# Mutational analysis of a minibinder against a Prevotella bivia acetyltransferase

A protein surface that mixes aromatic rings, charged side chains and exposed backbone poses a double problem: a binder must cover the nonpolar groups while replacing the hydrogen bonds that polar groups otherwise make with water. Here that surface belongs to an acetyltransferase from Prevotella bivia.

Target sequence: MITLRYTVDEASLLQVKKYICKVSNDFNPPFIEEVKDLDMYLDKICSKAKRFEVWLDNILIGLMFAYLNEELSQIYIPFISVDRDYRKRGIARALLDQLKFFKGYSFIRLEVIKNNEALFFYRKYGFVIEENRNNKYLMKYSI

Starting 68-residue minibinder: MNYSPEEAISFLFSLVANGKKVDPSYLSDYAFNYFLAIAKQHPEIVKEFEKEHPEEAKAFKKELKKRQ

A model of the two together, with the target as the first chain:
């Protein structure tokens, strides 16, 4: 039985960077191509977002960033990824479920590219399409 | 939510730790009720985690008293 360890804000910037570089190569186009300076991007997001990590034997296998905005009663997810070798095991669901434990939030929001298989995962989880944004959907989950 | 008792208790302690800052005050009442139910049914798992995470367990118990 695989035992996973879930943590919050424990990964170093180096561990986060290594993970993002690893999983970016699994996608077409790589997420990294959307940023000019990965180090600057990571410095910003890690200073402003809460990080949710998933570990197997001290190896990072899942990562989610979340902006917790009390004024909007919103949690916004700019990034969520599970290592392709560990998908279909409920890890992404577990990452999302942790957000429901935070006091003071009514909605979780994210964007997903149209025709991405992740769209079906989010709909099955309970997200609905809130807005159509050209090549993306803004999706909302009501807590 | 369908987690093993070990997973659920791990979620609790990771959330209470809030990174390296032990702060359970941001947890919802739903979270406290959910984890209390799991802890009641699985005291041996909780006992093991409390040994490994004593500051988190202490903080959770203190916050629980504040909310009662």
């Amino acid at each position: 039985m695989i035992t996973l360890r879930y943590t919050v804000d424990e990964a170093s910037l180096l561990q986060v960077k290594k993970y993002i570089c690893k999983v970016s190569n699994d996608f077409n186009p790589p997420f990294i191509e959307e940023v000019k300076d990965l180090d600057m991007y990571l410095d910003k997001i890690c200073s402003k977002a809460k990080r949710f990590e998933v570990w197997l034997d001290n190896i990072l296998i899942g990562l989610m960033f979340a902006y917790l905005n009390e004024e909007l009663s919103q949690i916004y997810i700019p990034f969520i990824s599970v290592d392709r070798d560990y998908r279909k095991r409920g890890i992404a669901r577990a990452l999302l479920d942790q957000l429901k434990f935070f006091k003071g939030y009514s909605f979780i929001r994210l964007e997903v590219i149209k025709n991405n298989e992740a769209l079906f995962f989010y709909r099955k989880y309970g997200f609905v399409i809130e807005e159509n944004r050209n090549n993306k959907y803004l999706m909302k989950y009501s807590i | 939510m369908n987690y093993s008792p070990e997973e659920a208790i791990s979620f609790l302690f990771s959330l209470v730790a809030n990174g390296k800052k032990v702060d359970p005050s941001y947890l919802s009442d739903y979270a406290f009720n959910y984890f209390l139910a799991i802890a009641k049914q699985h005291p041996e798992i909780v006992k093991e985690f409390e040994k490994e995470h004593p500051e988190e367990a202490k903080a959770f118990k203190k916050e629980l008293k504040k909310r009662q």

All interfaces are model-generated, and all effects on binding are computed rather than measured. Each step mutates the reference, the best design so far, and is compared with it.

## Helix 1 and the target strand

In step 1, Ser10Thr with Ser14Gln appears unfavorable to predicted binding. Binder Ser10 grazes target Tyr6, while Ser14 hydrogen-bonds to that residue's backbone and lies against target Thr7. The variant cannot be placed reliably, so the contacts do not show which mutation is responsible.

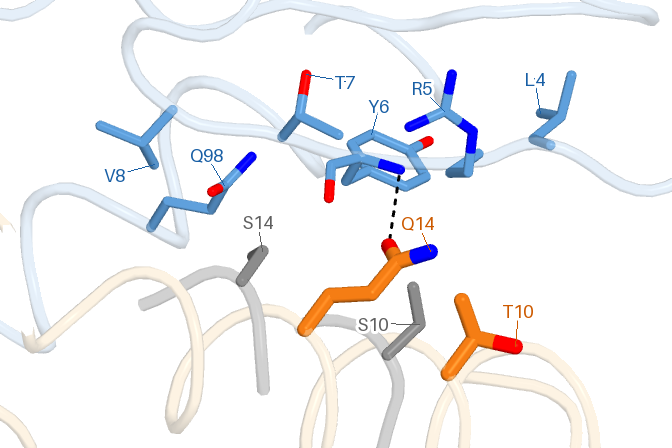
Ser10Thr and Ser14Gln near target Tyr6 and Thr7, with old side chains gray, new ones orange and target residues blue. Here and below, any dashes link polar atoms that lie close in one sampled model; the text follows the consensus of the predictions, so the two can differ.

In step 2, modelled binding after Phe11Asp and Leu27Val is worse than that of the reference. Binder Phe11 rests against target Tyr6, Gln98 and Phe101, whereas binder Leu27 makes only marginal contact. No dependable pose results, plausibly because a carboxylate is costly to bury between aromatic rings.

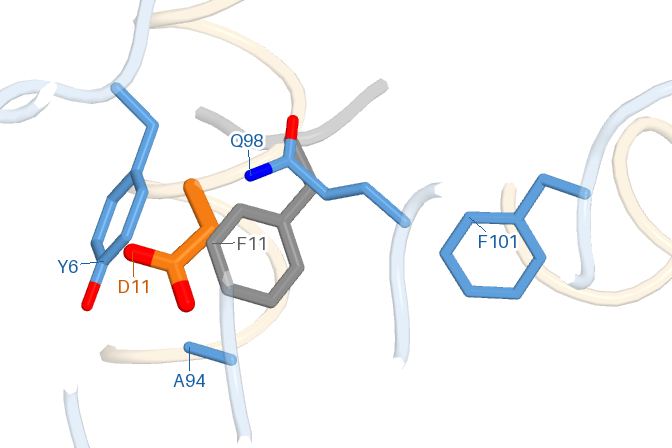
Phe11Asp laid onto the earlier pose, beside target Tyr6, Gln98 and Phe101.

In step 3, the binder bearing Ser14Gln and Asn18Ile is predicted to hold the target less well. The mutations replace side chains that hydrogen-bond to the target's Tyr6 backbone and Lys50, respectively. The new pose is too uncertain to show whether anything compensates.

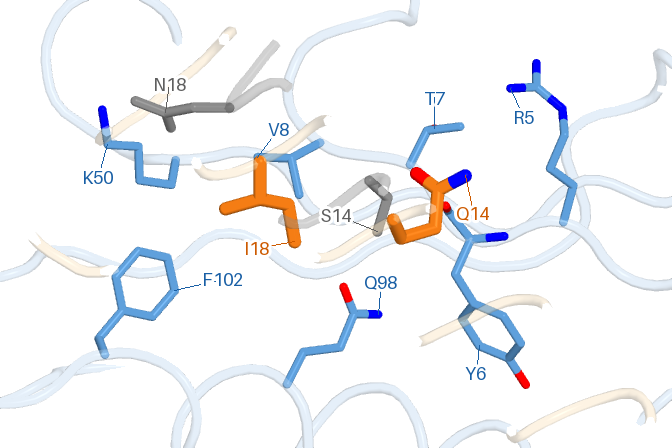
Ser14Gln and Asn18Ile near target Tyr6, Thr7 and Lys50.

## The binder loops and the start of helix 1

In step 4, Tyr26Gln with Glu44Asp is computed to be favorable for binding, and both are carried forward. Binder loop position 26 gives up its packing against target Phe102 but keeps its backbone hydrogen bond with target Lys103. Position 44, in helix 3, has no lasting contact before or after. Elsewhere, binder Phe11 gains target Val8 and Phe52 as neighbors, while binder Asn18 loses its bond to target Lys50. The benefit may therefore be indirect, through fuller nonpolar packing by helix 1.

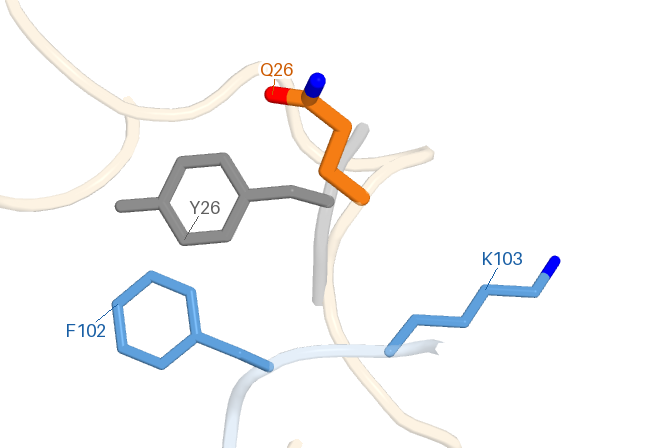
Tyr26Gln beside target Phe102 and Lys103.

In step 5, Tyr3Phe with Ser28Asp amounts to a large predicted loss. Binder Tyr3 hydrogen-bonds to target Gln98 and the Ala94 backbone, and binder Ser28 to the backbone of target Lys100 and Phe101. The variant has no reliable pose. Both mutations remove a hydroxyl, so the loss of hydrogen-bond donors is a possible cause.

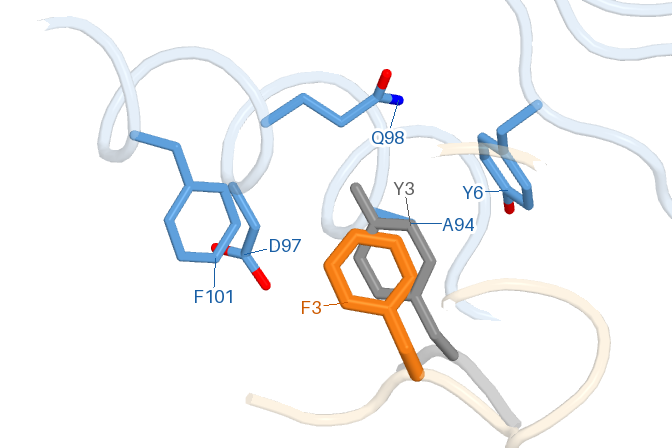
Tyr3Phe near target Tyr6, Ala94 and Gln98.

In step 6, when Asn2Val and Phe11Tyr are introduced, predicted affinity falls sharply. Binder Asn2 touches target Arg93, and binder Phe11 sits among target Tyr6, Thr7, Val8, Phe52, Gln98 and Phe101. An added hydroxyl may fit poorly in this largely nonpolar enclosure, although no trustworthy pose is available to confirm it.

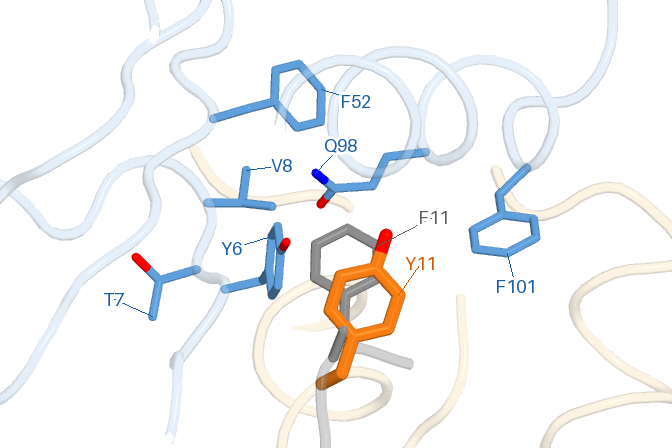
Phe11Tyr among target Tyr6, Val8, Phe52 and Phe101.

In step 7, Glu7Ile with Leu12Phe appears strongly unfavorable to modelled binding. Binder Glu7 contacts target Thr3, Leu4 and Tyr6 and bonds to the Leu4 backbone, while binder Leu12 meets target Phe101. An isoleucine side chain cannot make that bond, and phenylalanine may crowd the target ring, but the variant's placement is unresolved.

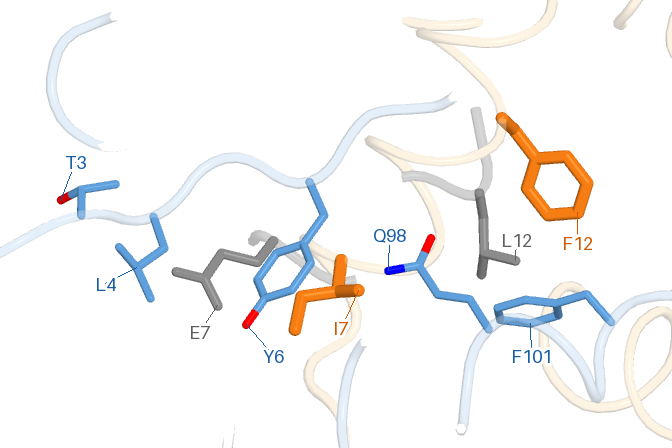
Glu7Ile and Leu12Phe near target Thr3, Leu4, Tyr6 and Phe101.

In step 8, expected binding after Asn2Glu and Ser28Tyr is weaker than that of the reference. Binder Tyr28 keeps the backbone pairing with target Phe101 and reaches Phe102, but lacks serine's side-chain bonds to the target backbone. Binder position 2 leaves target Arg93, and binder Lys21 approaches the like-charged target Arg51. Together these changes may outweigh new packing against target Thr3 and Arg5.

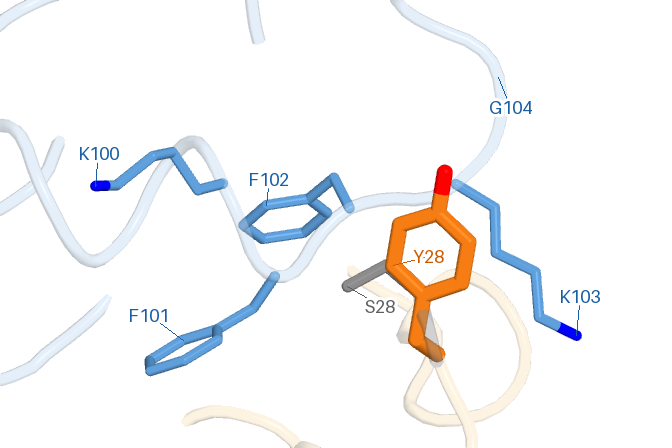
Ser28Tyr beside target Lys100, Phe101, Phe102 and Lys103.

In step 9, the binder bearing Phe11Gln and Leu27Asp is predicted to bind far less well. A polar amide replaces the enclosed ring of helix 1, and a charge replaces a loop leucine that skims target Phe101 and Lys103. Lost nonpolar burial is a reasonable inference, though no settled pose emerges.

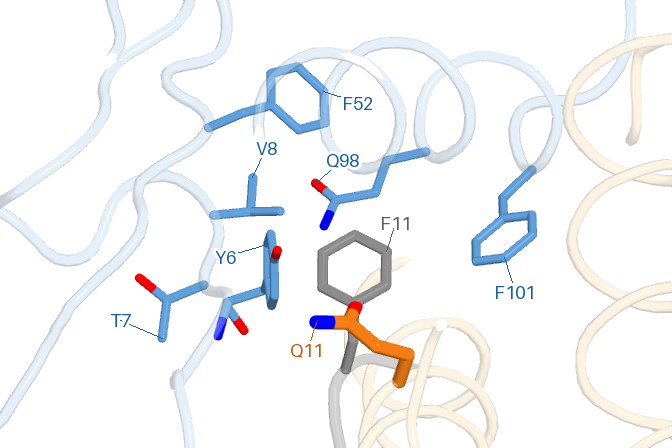
Phe11Gln laid onto the earlier pose, among target Tyr6, Val8, Phe52 and Phe101.

## The middle of helix 1

In step 10, Phe13Ser with Ser14Gln is computed to be highly favorable, and this variant becomes the reference. Binder Phe13 has no steady contact, whereas Ser13 lies against target Tyr6 and hydrogen-bonds to its backbone. Binder Ser14 by now only brushes that tyrosine, but Gln14 fits among target Tyr6, Ala94, Gln98 and Phe101, bonding to Gln98 and the Ala94 backbone. The pose shifts: binder Tyr3 releases target Tyr6 and Ala94, and binder Asn18 gains a bond to target Gln98.

Ser14Gln also occurs in the weaker variants of steps 1 and 3, so its value seems to depend on context. Serine at position 13 may let the helix settle where glutamine can reach these partners.

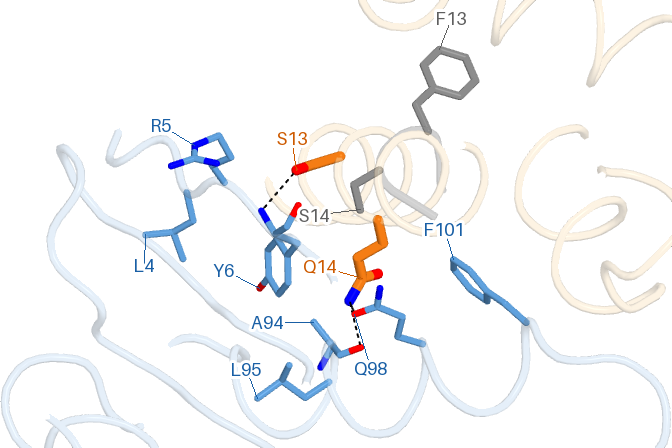
Phe13Ser and Ser14Gln, with the old binder laid onto the new pose, near target Tyr6, Ala94, Gln98 and Phe101.

In step 11, when Ser13Ile and Gln26Trp enter the binder, modelled affinity drops steeply. Isoleucine removes the hydroxyl that bonds to the target Tyr6 backbone, and tryptophan adds bulk where the binder loop pairs with target Lys103. Either could contribute, and the variant cannot be positioned with confidence.

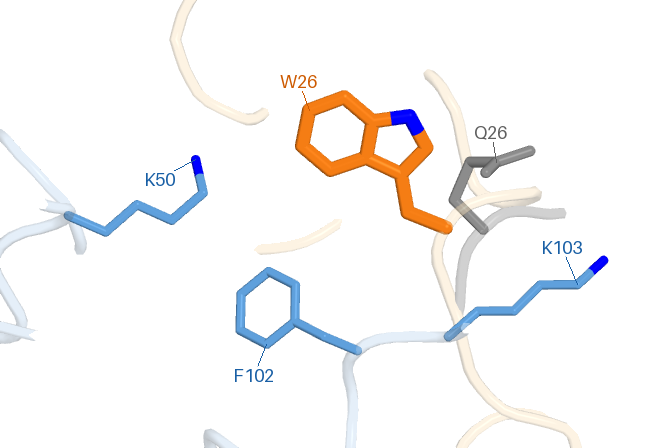
Gln26Trp near target Lys50, Phe102 and Lys103.

In step 12, Ile9Val with Ser10Asn represents a loss for predicted binding. Binder position 9 still grazes target Met1, and now Thr3 as well, while position 10 stays against target Tyr6. These nearly unchanged contacts do not explain the result.

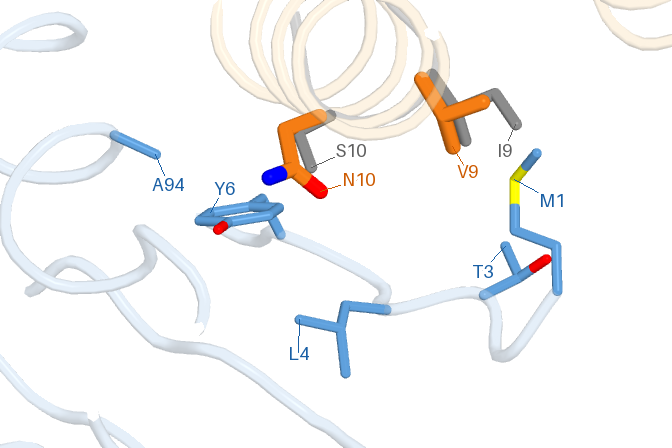
Ile9Val and Ser10Asn near target Met1, Thr3 and Tyr6.

In step 13, Gln14Arg with Leu15Phe appears very unfavorable to computed binding. Binder Arg14 still bonds to target Gln98 and touches Phe101, but loses glutamine's contacts with target Tyr6 and Ala94, including the backbone bond. Binder Phe15 lacks even leucine's light contact with target Phe101. The long, charged arginine probably fits poorly where a neutral amide spans the target's strand and helix.

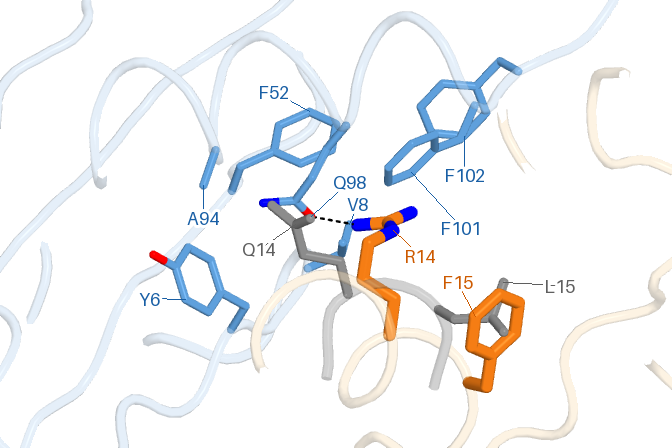
Gln14Arg and Leu15Phe near target Tyr6, Ala94, Gln98 and Phe101.

In step 14, predicted binding after Ser13Ala and Leu15Met is far worse than that of the reference. Alanine is small like serine but offers no hydroxyl to the target Tyr6 backbone. Since binder Leu15 only skims target Phe101, the missing bond is an attractive explanation, although the pose is uncertain and methionine may share the blame.

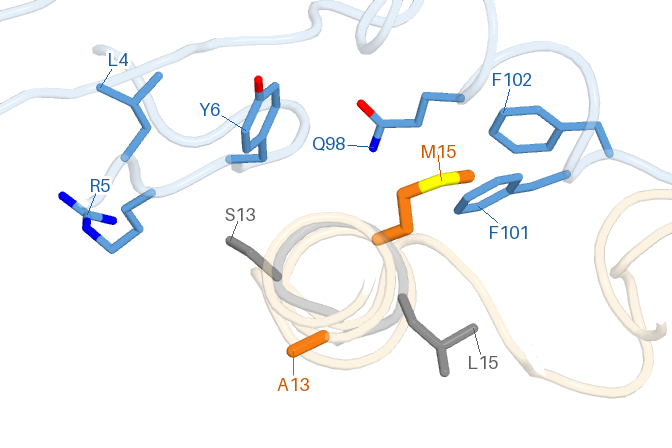
Ser13Ala and Leu15Met laid onto the earlier pose, near target Tyr6 and Phe101.

## Around target Phe101 and Phe102

In step 15, the binder bearing Val22Met and Ile38Val is expected to hold the target better, and it becomes the reference. Binder Val22 makes no steady contact, but the longer, flexible methionine reaches from the loop to target Phe102. Position 38, in helix 2, has no lasting contact in either form. The new nonpolar packing is the likelier cause, though it is not tested alone.

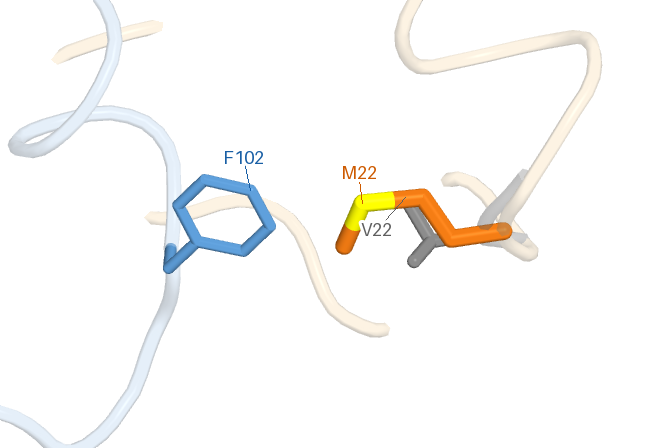
Val22Met beside target Phe102.

In step 16, Phe11Tyr with Tyr30Phe is predicted to be strongly unfavorable. Both reference rings lie against target Phe101, and binder Tyr30 also meets target Lys100. One ring gains a hydroxyl and the other loses one, leaving no reliable pose. Together with step 6, this suggests that position 11 tolerates tyrosine poorly.

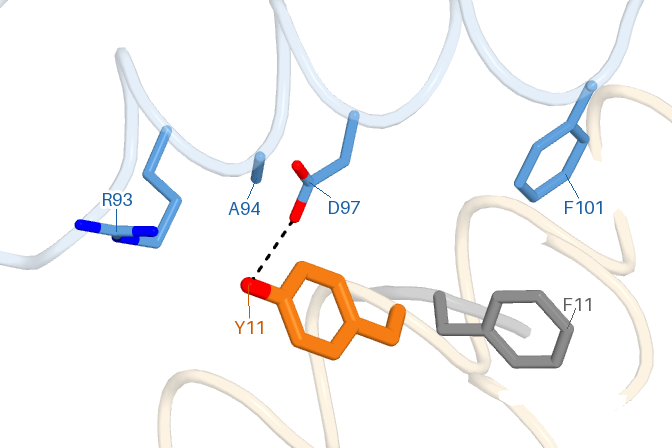
Phe11Tyr near target Arg93, Ala94, Asp97 and Phe101.

In step 17, Ser13Tyr with Gln14Gly amounts to a large loss in modelled binding. Neither new residue keeps a steady contact, so the hydrogen bonds from these positions to target Tyr6, Ala94 and Gln98 disappear. The pose shifts and binder Phe11 returns to target Tyr6 and Gln98, apparently without making up the difference.

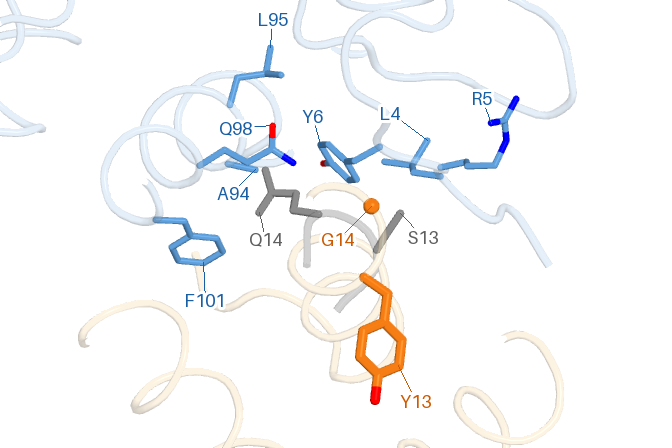
Ser13Tyr and Gln14Gly near target Tyr6, Ala94 and Gln98.

In step 18, when Asn18Ile and Tyr34Lys are introduced, predicted affinity rises, and both are kept. Binder position 18 trades a hydrogen bond to target Gln98 for packing against Gln98, Phe101 and Phe102. In helix 2, Lys34 lightly touches target Asp97, where tyrosine has no steady partner. The binder's Gln14 backbone also gains a bond to target Gln98, and its Leu15 settles against target Phe101. The contrast with step 3 may reflect the shifted helix, which now presents position 18 to aromatic rings.

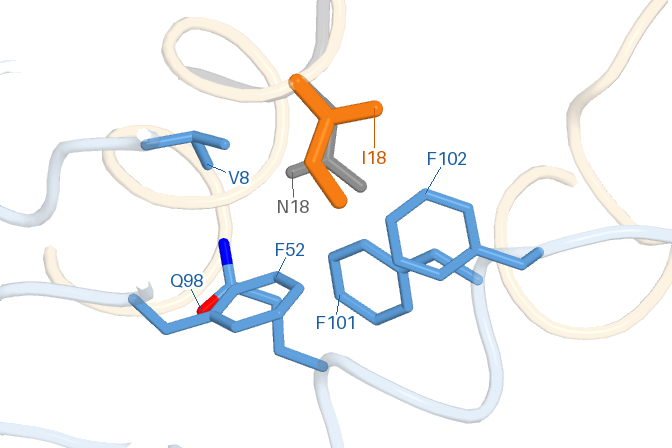
Asn18Ile among target Gln98, Phe101 and Phe102.

## The assembled interface

The design from step 18 is the best overall and is predicted to bind far better than the start. It carries Phe13Ser, Ser14Gln, Asn18Ile, Val22Met, Tyr26Gln, Tyr34Lys, Ile38Val and Glu44Asp. Its interface is modelled with confidence, although binder Arg67 remains near the like-charged target Lys103.

Final sequence: MNYSPEEAISFLSQLVAIGKKMDPSQLSDYAFNKFLAVAKQHPDIVKEFEKEHPEEAKAFKKELKKRQ

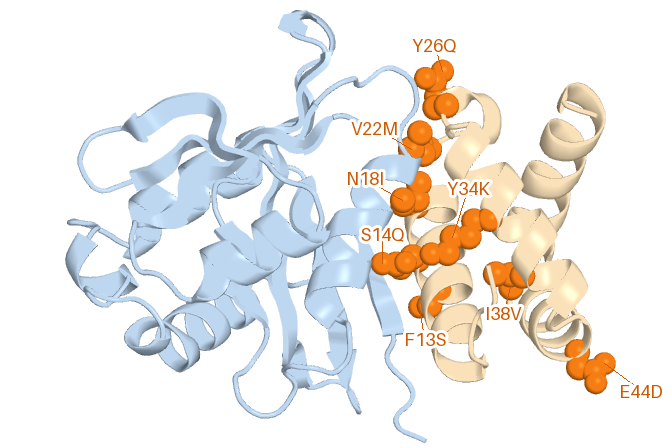
The final complex, with the target pale blue, the binder pale orange and side chains that differ from the start as orange spheres.

The predictions favor a binder that combines hydrogen bonds to the target backbone with nonpolar cover for target Phe101 and Phe102. The bonds come from a small hydroxyl at binder position 13, a long neutral amide at 14, and a loop that pairs through its backbone at 26 and 28, with serine preferred at 28. The cover comes from binder Phe11, Leu15, Ile18, Met22, Leu27, Tyr30 and Ala31.

The predictions disfavor polar groups at binder position 11, loss of serine at 13 or 28, and arginine or glycine at 14. Because every step pairs two mutations, these preferences remain inferences, and those at positions 14 and 18 appear to depend on how helix 1 sits against the target.